# Refining a nanobody against a Gfo/Idh/MocA family protein

The target is a Gfo/Idh/MocA family protein from Rhodoferax sp., possibly a single domain of it.

Target sequence: MAIALGIIGAGNIFPAYLRTLKRSRLFRIVGVADAVPAAAQKRAEEFGLPFMTVEQLLASDASIVLNLTPPQAHHTTGLQVLNAGKHFFTEKPLAATFAQGKELVALAKRKKLRIGCAPDTFLGAGA

Starting nanobody, numbered sequentially along the chain: QVQLVESGGGLVQAGGSLRLSCAASGSDFDLYPIGWYRQAPGKQREVVATSYTETTAYYADSVKGRFTISRDNDKNTVDLQMNNLKPEDTADYYCRAKRVVTFALILSYWGQGTQVTVSS

Folding the sequences together gives this model.
Amino acid sequence: MAIALGIIGAGNIFPAYLRTLKRSRLFRIVGVADAVPAAAQKRAEEFGLPFMTVEQLLASDASIVLNLTPPQAHHTTGLQVLNAGKHFFTEKPLAATFAQGKELVALAKRKKLRIGCAPDTFLGAGA
Amino acid sequence: QVQLVESGGGLVQAGGSLRLSCAASGSDFDLYPIGWYRQAPGKQREVVATSYTETTAYYADSVKGRFTISRDNDKNTVDLQMNNLKPEDTADYYCRAKRVVTFALILSYWGQGTQVTVSS
Repeated sequence: MAIALGIIGAGNIFPAYLRTLKRSRLFRIVGVADAVPAAAQKRAEEFGLPFMTVEQLLASDASIVLNLTPPQAHHTTGLQVLNAGKHFFTEKPLAATFAQGKELVALAKRKKLRIGCAPDTFLGAGA
Repeated sequence: QVQLVESGGGLVQAGGSLRLSCAASGSDFDLYPIGWYRQAPGKQREVVATSYTETTAYYADSVKGRFTISRDNDKNTVDLQMNNLKPEDTADYYCRAKRVVTFALILSYWGQGTQVTVSS
């Protein structure tokens, strides 16, 4: 059964990640979301993927969220994802500040969820 | 292990209100998103609202502004206040605790359900 992956962040770096993800048979992308819905709609159309609001994606059955938002959004997005009970993998850095990163790691540990910086380990290891 | 028991269902006229309660027993209440789902006759079960923390929640578009989910960590309950009820809200309502464990393993704990009927 393919791993249900959600993506938050539909900006300029999205196509590079999508090309790598589409080569893998490990993941099923359940939705693409962005704080600016039009950006997510555009990427969803371009790559034939379901569009979702961030709210919908967090409520979906995705088990992992890949975060491709700008660094200043990493902390807020990470809190939302971890509080929604999902594994959180993100484009580096983990957060904009050390204190924010420590908070995310502590929350992931308390929720018994995985957290990490995604591109090399996540995509290369095949999860 | 989590066990869930729903209560508060019943018959109510359109425009009325009803409060459902989901009592959770077991450990680690705060680890789980806990939500309310519903299933109308002949339809698939759908999410109504999910509580993530004491202050954050998700609502389906069909219930936004009418339903409020609330979590009480002292009582280990997740309640659904349903206002301005419509006949299309008639369904069996179920509480669900969901936990993503591994990348591929999701555990779900369901209650037995409580019936809500909204007459016109």

All structures and binding outcomes here are computed predictions, not measurements.

## CDR2 and CDR3 against the target's helices and strands

Q: Can you tell me whether Y52H, in the binder's CDR2, damages the interface?

A: Yes, predicted binding suffers greatly. Y52 hydrogen-bonds to the backbone of target L58 and A59 and rests against A84. H52 touches L58 and A84 without those bonds, the pose shifts, and framework K64 loses its salt bridge to target E55. A smaller, more polar ring probably fills this nonpolar patch poorly. The starting design remains the template, the best design so far, on which each trial builds.

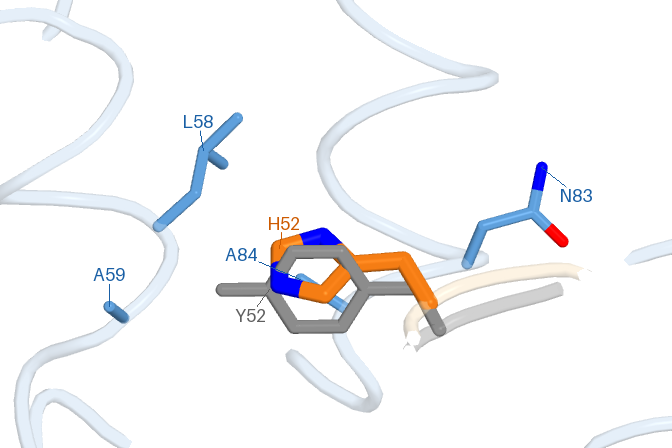
Y52H beside target L58, A59, N83 and A84, with the old side chain gray, the new one orange and target residues blue. The close-ups each come from a single predicted structure, whose polar contacts are dashed; the text follows the consensus of the predictions, so the two can differ.

Q: I wonder, does F103T in CDR3 make this a weaker binder?

A: Yes, it is predicted to be far weaker. F103 lies against target I3, I64, H87, F89 and R114, and its backbone hydrogen-bonds to S63. With threonine, no reliable pose emerges. Removing so much contact, with no other change to compensate, plausibly unsettles the loop.

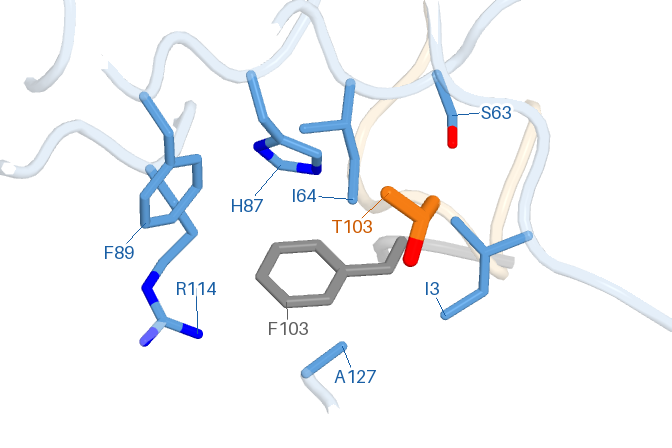
F103T laid onto the template's pose, near target I3, S63, I64, H87, F89 and R114.

Q: Assume I106L is introduced in CDR3. Is binding predicted to drop?

A: No, it is predicted to rise. I106 only grazes target D61, whereas leucine settles against it. Binder D28 also gains a salt bridge to target K112, and binder K98 a hydrogen bond to the backbone of A59. Branching farther from the backbone may let the side chain fit more comfortably. I106L joins the template.

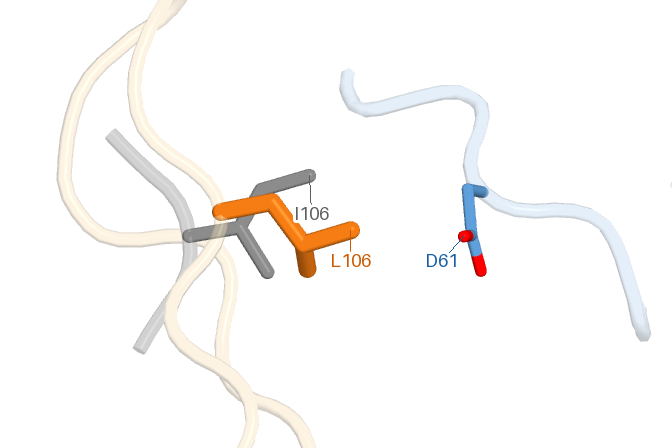
I106L beside target D61.

Q: Quick question: does T53I in CDR2 make the nanobody bind better?

A: No, modelled binding is much worse. T53 sits against target N83, while isoleucine touches K111 instead, and binder Y52 picks up contact with target L58. A small polar residue may suit the polar N83 better, though these modest changes hardly explain so large a loss.

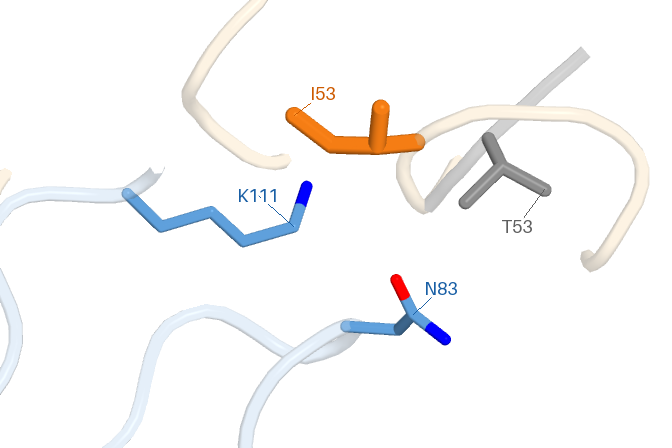
T53I with target N83 and K111.

Q: Would you keep the Y52F variant or drop it?

A: Keep it; predicted binding improves. Removing the hydroxyl gives up the hydrogen bonds to the backbone of target L58 and A59, along with contact at N83. The ring now nestles against L58, A59 and A84, and binder Y58 gains contact with target Q56. This patch apparently values a large nonpolar ring above hydrogen bonding. Y52F joins the template.

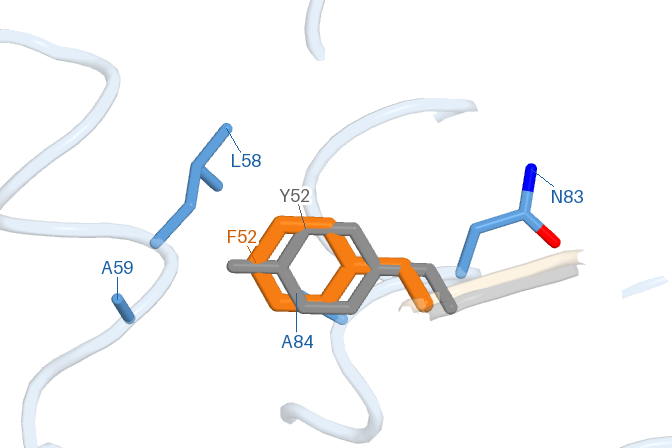
Y52F among target L58, A59, N83 and A84.

## The CDR3 loop and its neighbours

Q: Any binding penalty from combining F52I in CDR2 with V100P and A104F in CDR3?

A: Yes, a large predicted penalty. Of the target residues that F52 covers, I52 keeps only A84. Position 100 leaves target S63 and H87 for L113. A104 scarcely reaches the target, but F104 covers I3, I64, H87, F89 and R114, the site described for binder F103. The pose shifts, and CDR1 rearranges around target K111. The trial cannot apportion the loss among the mutations.

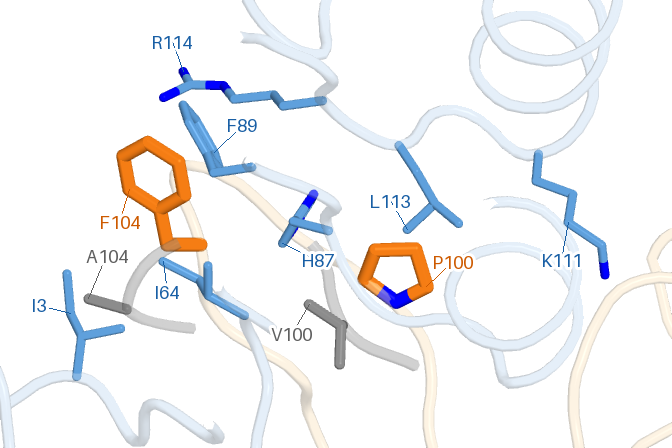
A104F and V100P, with the old binder laid onto the new pose, near target I3, I64, H87, F89 and L113.

Q: Can you tell me whether D30E in CDR1, with V101S and F103H in CDR3, damages the interface?

A: No, it likely benefits binding. E30 keeps the backbone hydrogen bond that D30 makes to target K111. V101 only brushes target H87, while S101 bonds to it through its own backbone. H103 gives up the phenylalanine's broad contacts and just grazes target I3, but binder A104 moves against I3 and I64 and takes over the backbone bond to S63.

The loop seems to have found another way to sit, so F103 is dispensable in this setting. No single mutation can be credited, and all three join the template.

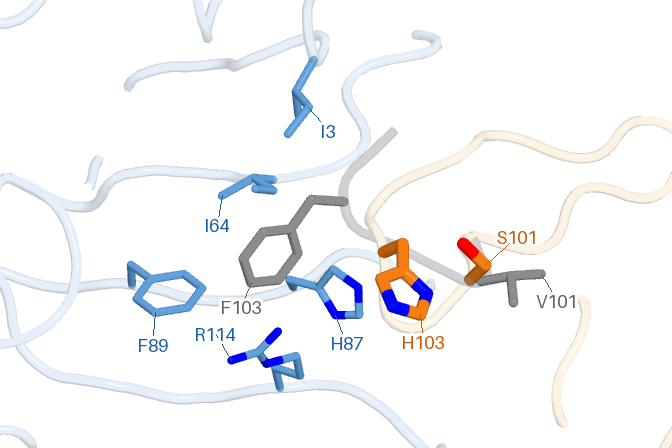
F103H and V101S near target I3, I64, H87, F89 and R114.

## The CDR3 flank and the charged contacts

Q: I wonder, does L106T make this a weaker binder?

A: Yes, it is predicted to be weaker. Threonine trades leucine's snug contact with target D61 for a hydrogen bond to that residue's backbone, and binder P33 loses touch with target G85. Like isoleucine, threonine branches close to the backbone, which may suit this spot less well.

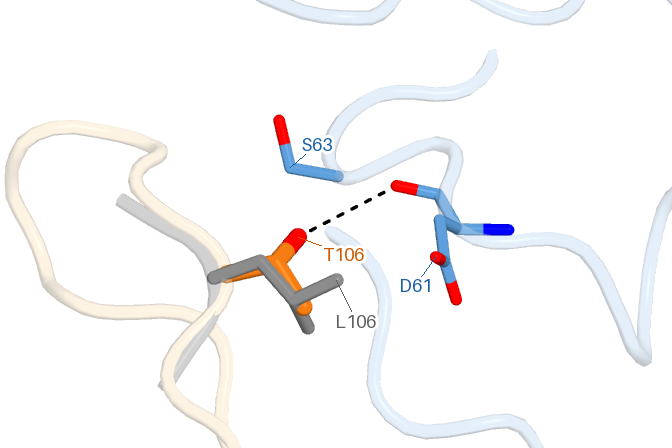
L106T beside target D61 and S63.

Q: Assume L105Y is introduced in CDR3. Is binding predicted to drop?

A: No, it is predicted to stay about level. Leucine and tyrosine both merely skim target S63, so the added ring probably has little to engage. The template keeps L105.

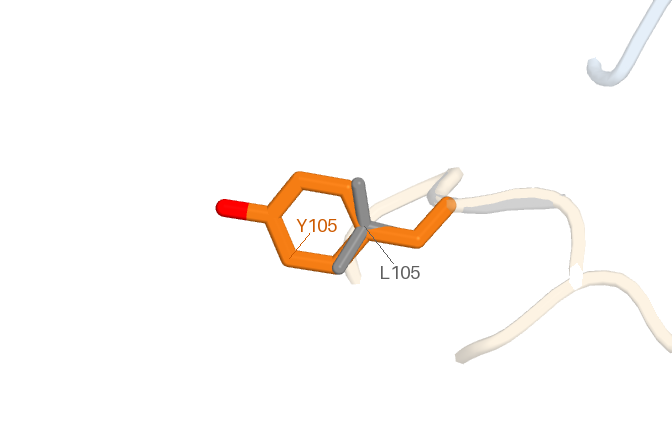
L105Y, with no target residue close enough to be drawn.

Q: Quick question: do D28S in CDR1 and R96K and K98Q in CDR3 together improve binding?

A: No, predicted binding is far worse, and the model finds no dependable pose. In the template, D28 forms a salt bridge with target K112, while R96 and K98 both pair with target D61. K98 also bonds to the backbone of target A59 and S60. Serine and glutamine remove two charges, and lysine offers fewer hydrogen-bond donors than arginine. The network probably matters, though its members are not tested separately.

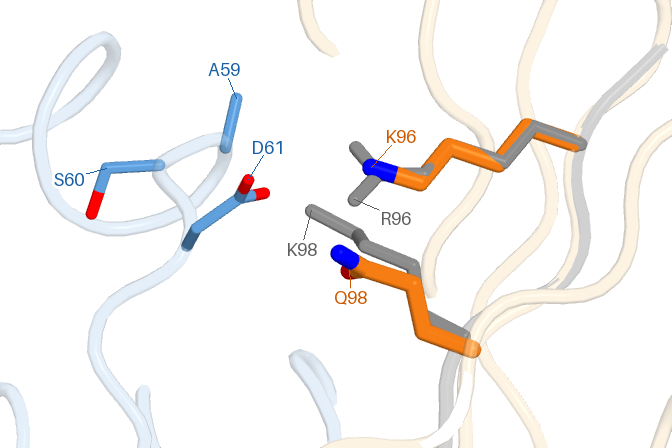
K98Q and R96K laid onto the template's pose, near target A59, S60 and D61.

## Side-chain fit across the binding loops

Q: Would you keep or drop a variant with L31I in CDR1 and A104V and L106Y in CDR3?

A: Drop it; predicted binding suffers badly. L31 lies against target K111 and K112, but I31 reaches only K111. V104 still touches target I3 and I64 but lacks the backbone bond to S63. Y106 keeps contact with target D61 and adds a hydrogen bond, and binder R99 and V100 gain contacts with target G85. These gains may fail to offset a poorer fit at 31 or 104, but no mutation is isolated.

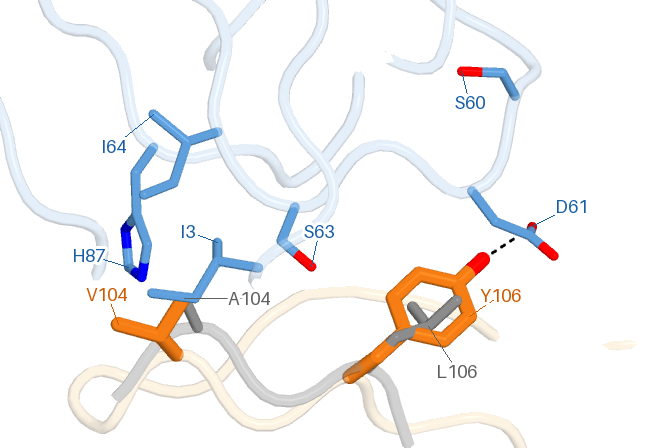
A104V and L106Y near target I3, D61, S63 and I64.

Q: Any binding penalty from L31W, F52T and H103F together?

A: Yes, a heavy predicted penalty, with no trustworthy pose. Tryptophan adds bulk where L31 meets target K111 and K112. Threonine removes the ring covering target L58, A59 and A84. Phenylalanine returns to position 103, where histidine hardly touches the target. Crowding at 31 or a gap at 52 is plausible, but the cause is unresolved.

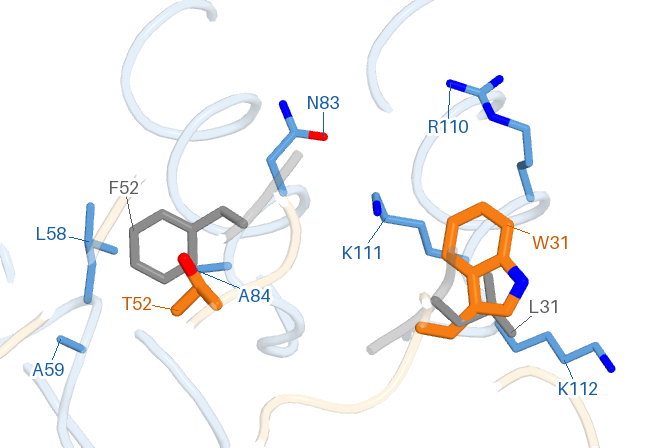
F52T and L31W near target L58, A59, A84, K111 and K112.

Q: Can you tell me whether V100S damages the interface?

A: No, binding likely holds about steady. Serine keeps valine's contacts with target S63 and H87 and adds hydrogen bonds to H87 and to the backbones of S63 and G85. Meanwhile, binder D28 loses its salt bridge to target K112. Gains and losses may cancel, particularly as polar groups must shed water to bond. The template keeps V100.

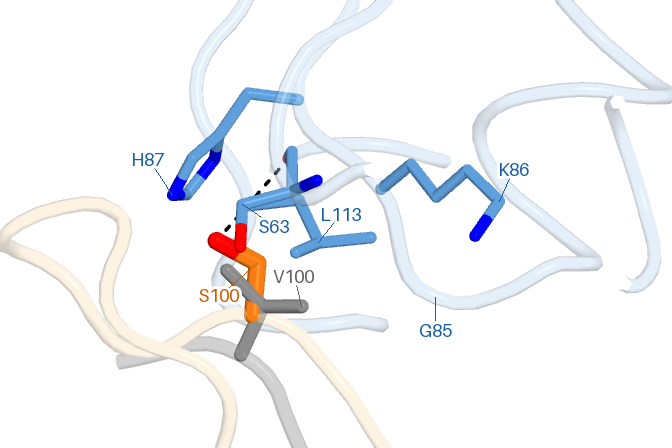
V100S near target S63, G85 and H87.

Q: I wonder, do F52L and Y58F in CDR2, with A104G in CDR3, make this a weaker binder?

A: Yes, it is predicted to be weaker. L52 touches target L58 and A84 but misses A59. F58 preserves the tyrosine's contacts with target E55, Q56 and A59. G104 retains the backbone bond to target S63 but has no methyl group to meet I3 and I64. Lost nonpolar contact at 52 or 104 could be responsible.

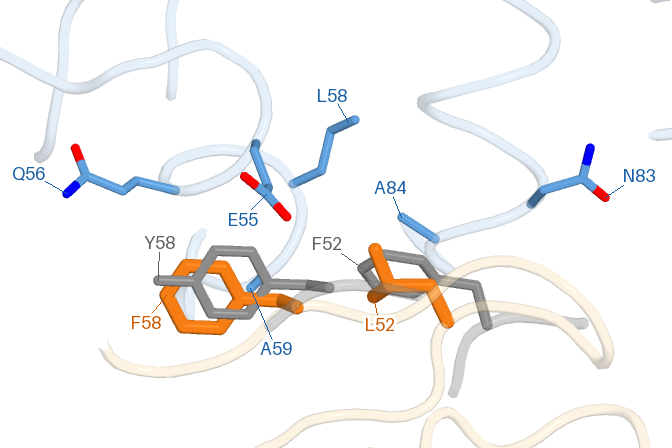
F52L and Y58F near target E55, Q56, L58, A59 and A84.

Q: Assume V100P is introduced alone. Is binding predicted to drop?

A: Yes, it is predicted to drop. Proline leaves target S63 and H87 for K112 and L113, and the pose shifts. Binder L31 stops lying against target K111 and K112, though it and Y32 gain hydrogen bonds to K111. Binder K98 loses its bond to target A59. Since valine and serine both fit here, proline's constrained backbone is the likely problem.

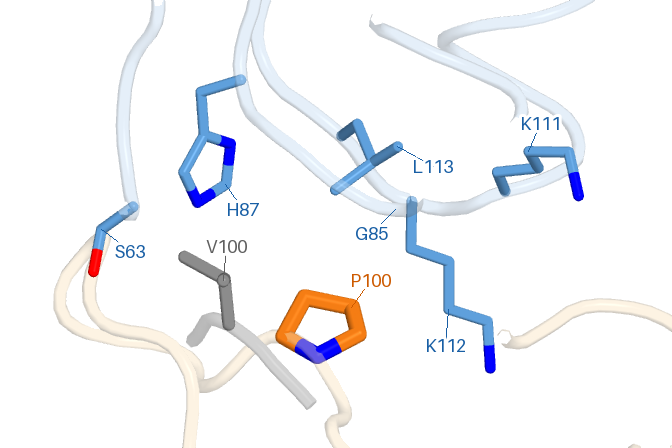
V100P near target S63, H87, K112 and L113.

Q: Quick question: does F52L by itself improve binding?

A: No, modelled binding is worse. Leucine keeps target L58 and A59 but loses A84. In neither leucine variant does it span all three, which suggests that the patch needs the breadth of a phenyl ring as well as nonpolar character.

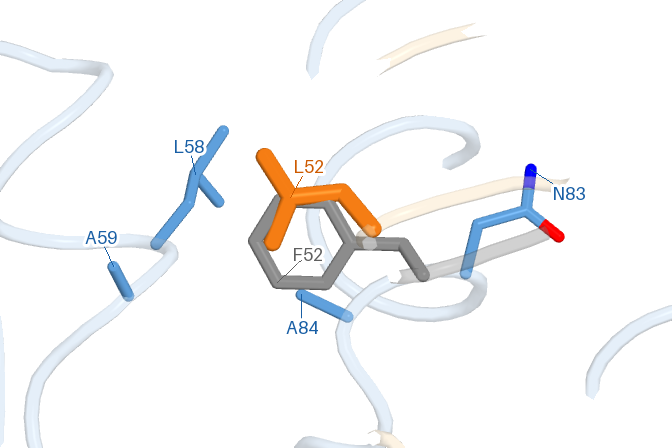
F52L among target L58, A59, N83 and A84.

Q: Would you keep R99K, in CDR3, or drop it?

A: Either way; predicted binding hardly shifts. R99 sits near the like-charged target K112, while lysine makes no consistent target contact. Neither seems to contribute much, and the template keeps R99.

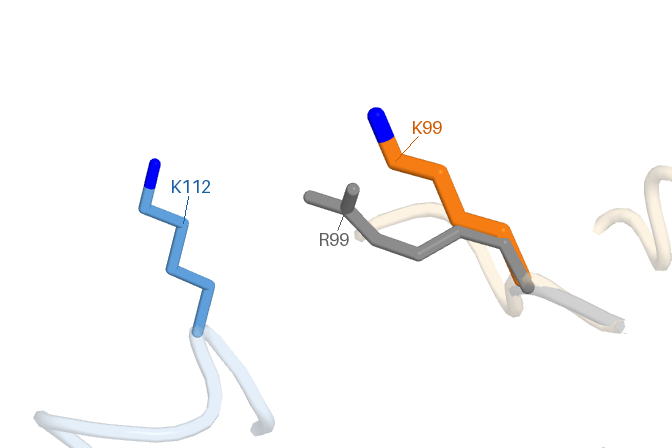
R99K near target K112.

## What this target wants from a binder

The best design carries D30E, Y52F, V101S, F103H and I106L. It is predicted to bind far better than the start, with a confidently modelled interface.

Final sequence: QVQLVESGGGLVQAGGSLRLSCAASGSDFELYPIGWYRQAPGKQREVVATSFTETTAYYADSVKGRFTISRDNDKNTVDLQMNNLKPEDTADYYCRAKRVSTHALLLSYWGQGTQVTVSS

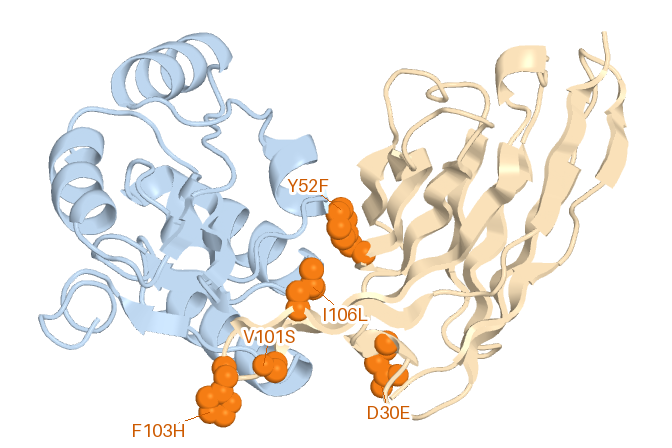
The final complex, with the target pale blue, the binder pale orange and side chains that differ from the start as orange spheres.

The predictions favor phenylalanine at binder position 52, spanning target L58, A59 and A84. Beside it, they prefer threonine to isoleucine at 53, against target N83, while binder Y58 covers target E55, Q56 and A59.

Around target D61, they favor leucine at 106 and retaining the positive R96 and K98. In CDR1, the favored design sets D28 and L31 against target K112, with L31 and the backbone of E30 meeting K111. Support for those charges and for L31 comes only from combined mutations.

Along the target's strands, the favored CDR3 has valine or serine at 100 against S63 and H87, the backbone of S101 bonded to H87, and a small A104 against I3 and I64, an arrangement that arises alongside H103. Positions 99 and 105 tolerate the substitutions tried.

The predictions argue against smaller side chains at 52, proline at 100, threonine at 106, and removing the ring at 103 without compensation. They also caution against adding hydrogen bonds for their own sake, since close shape fit often appears to matter more on this surface.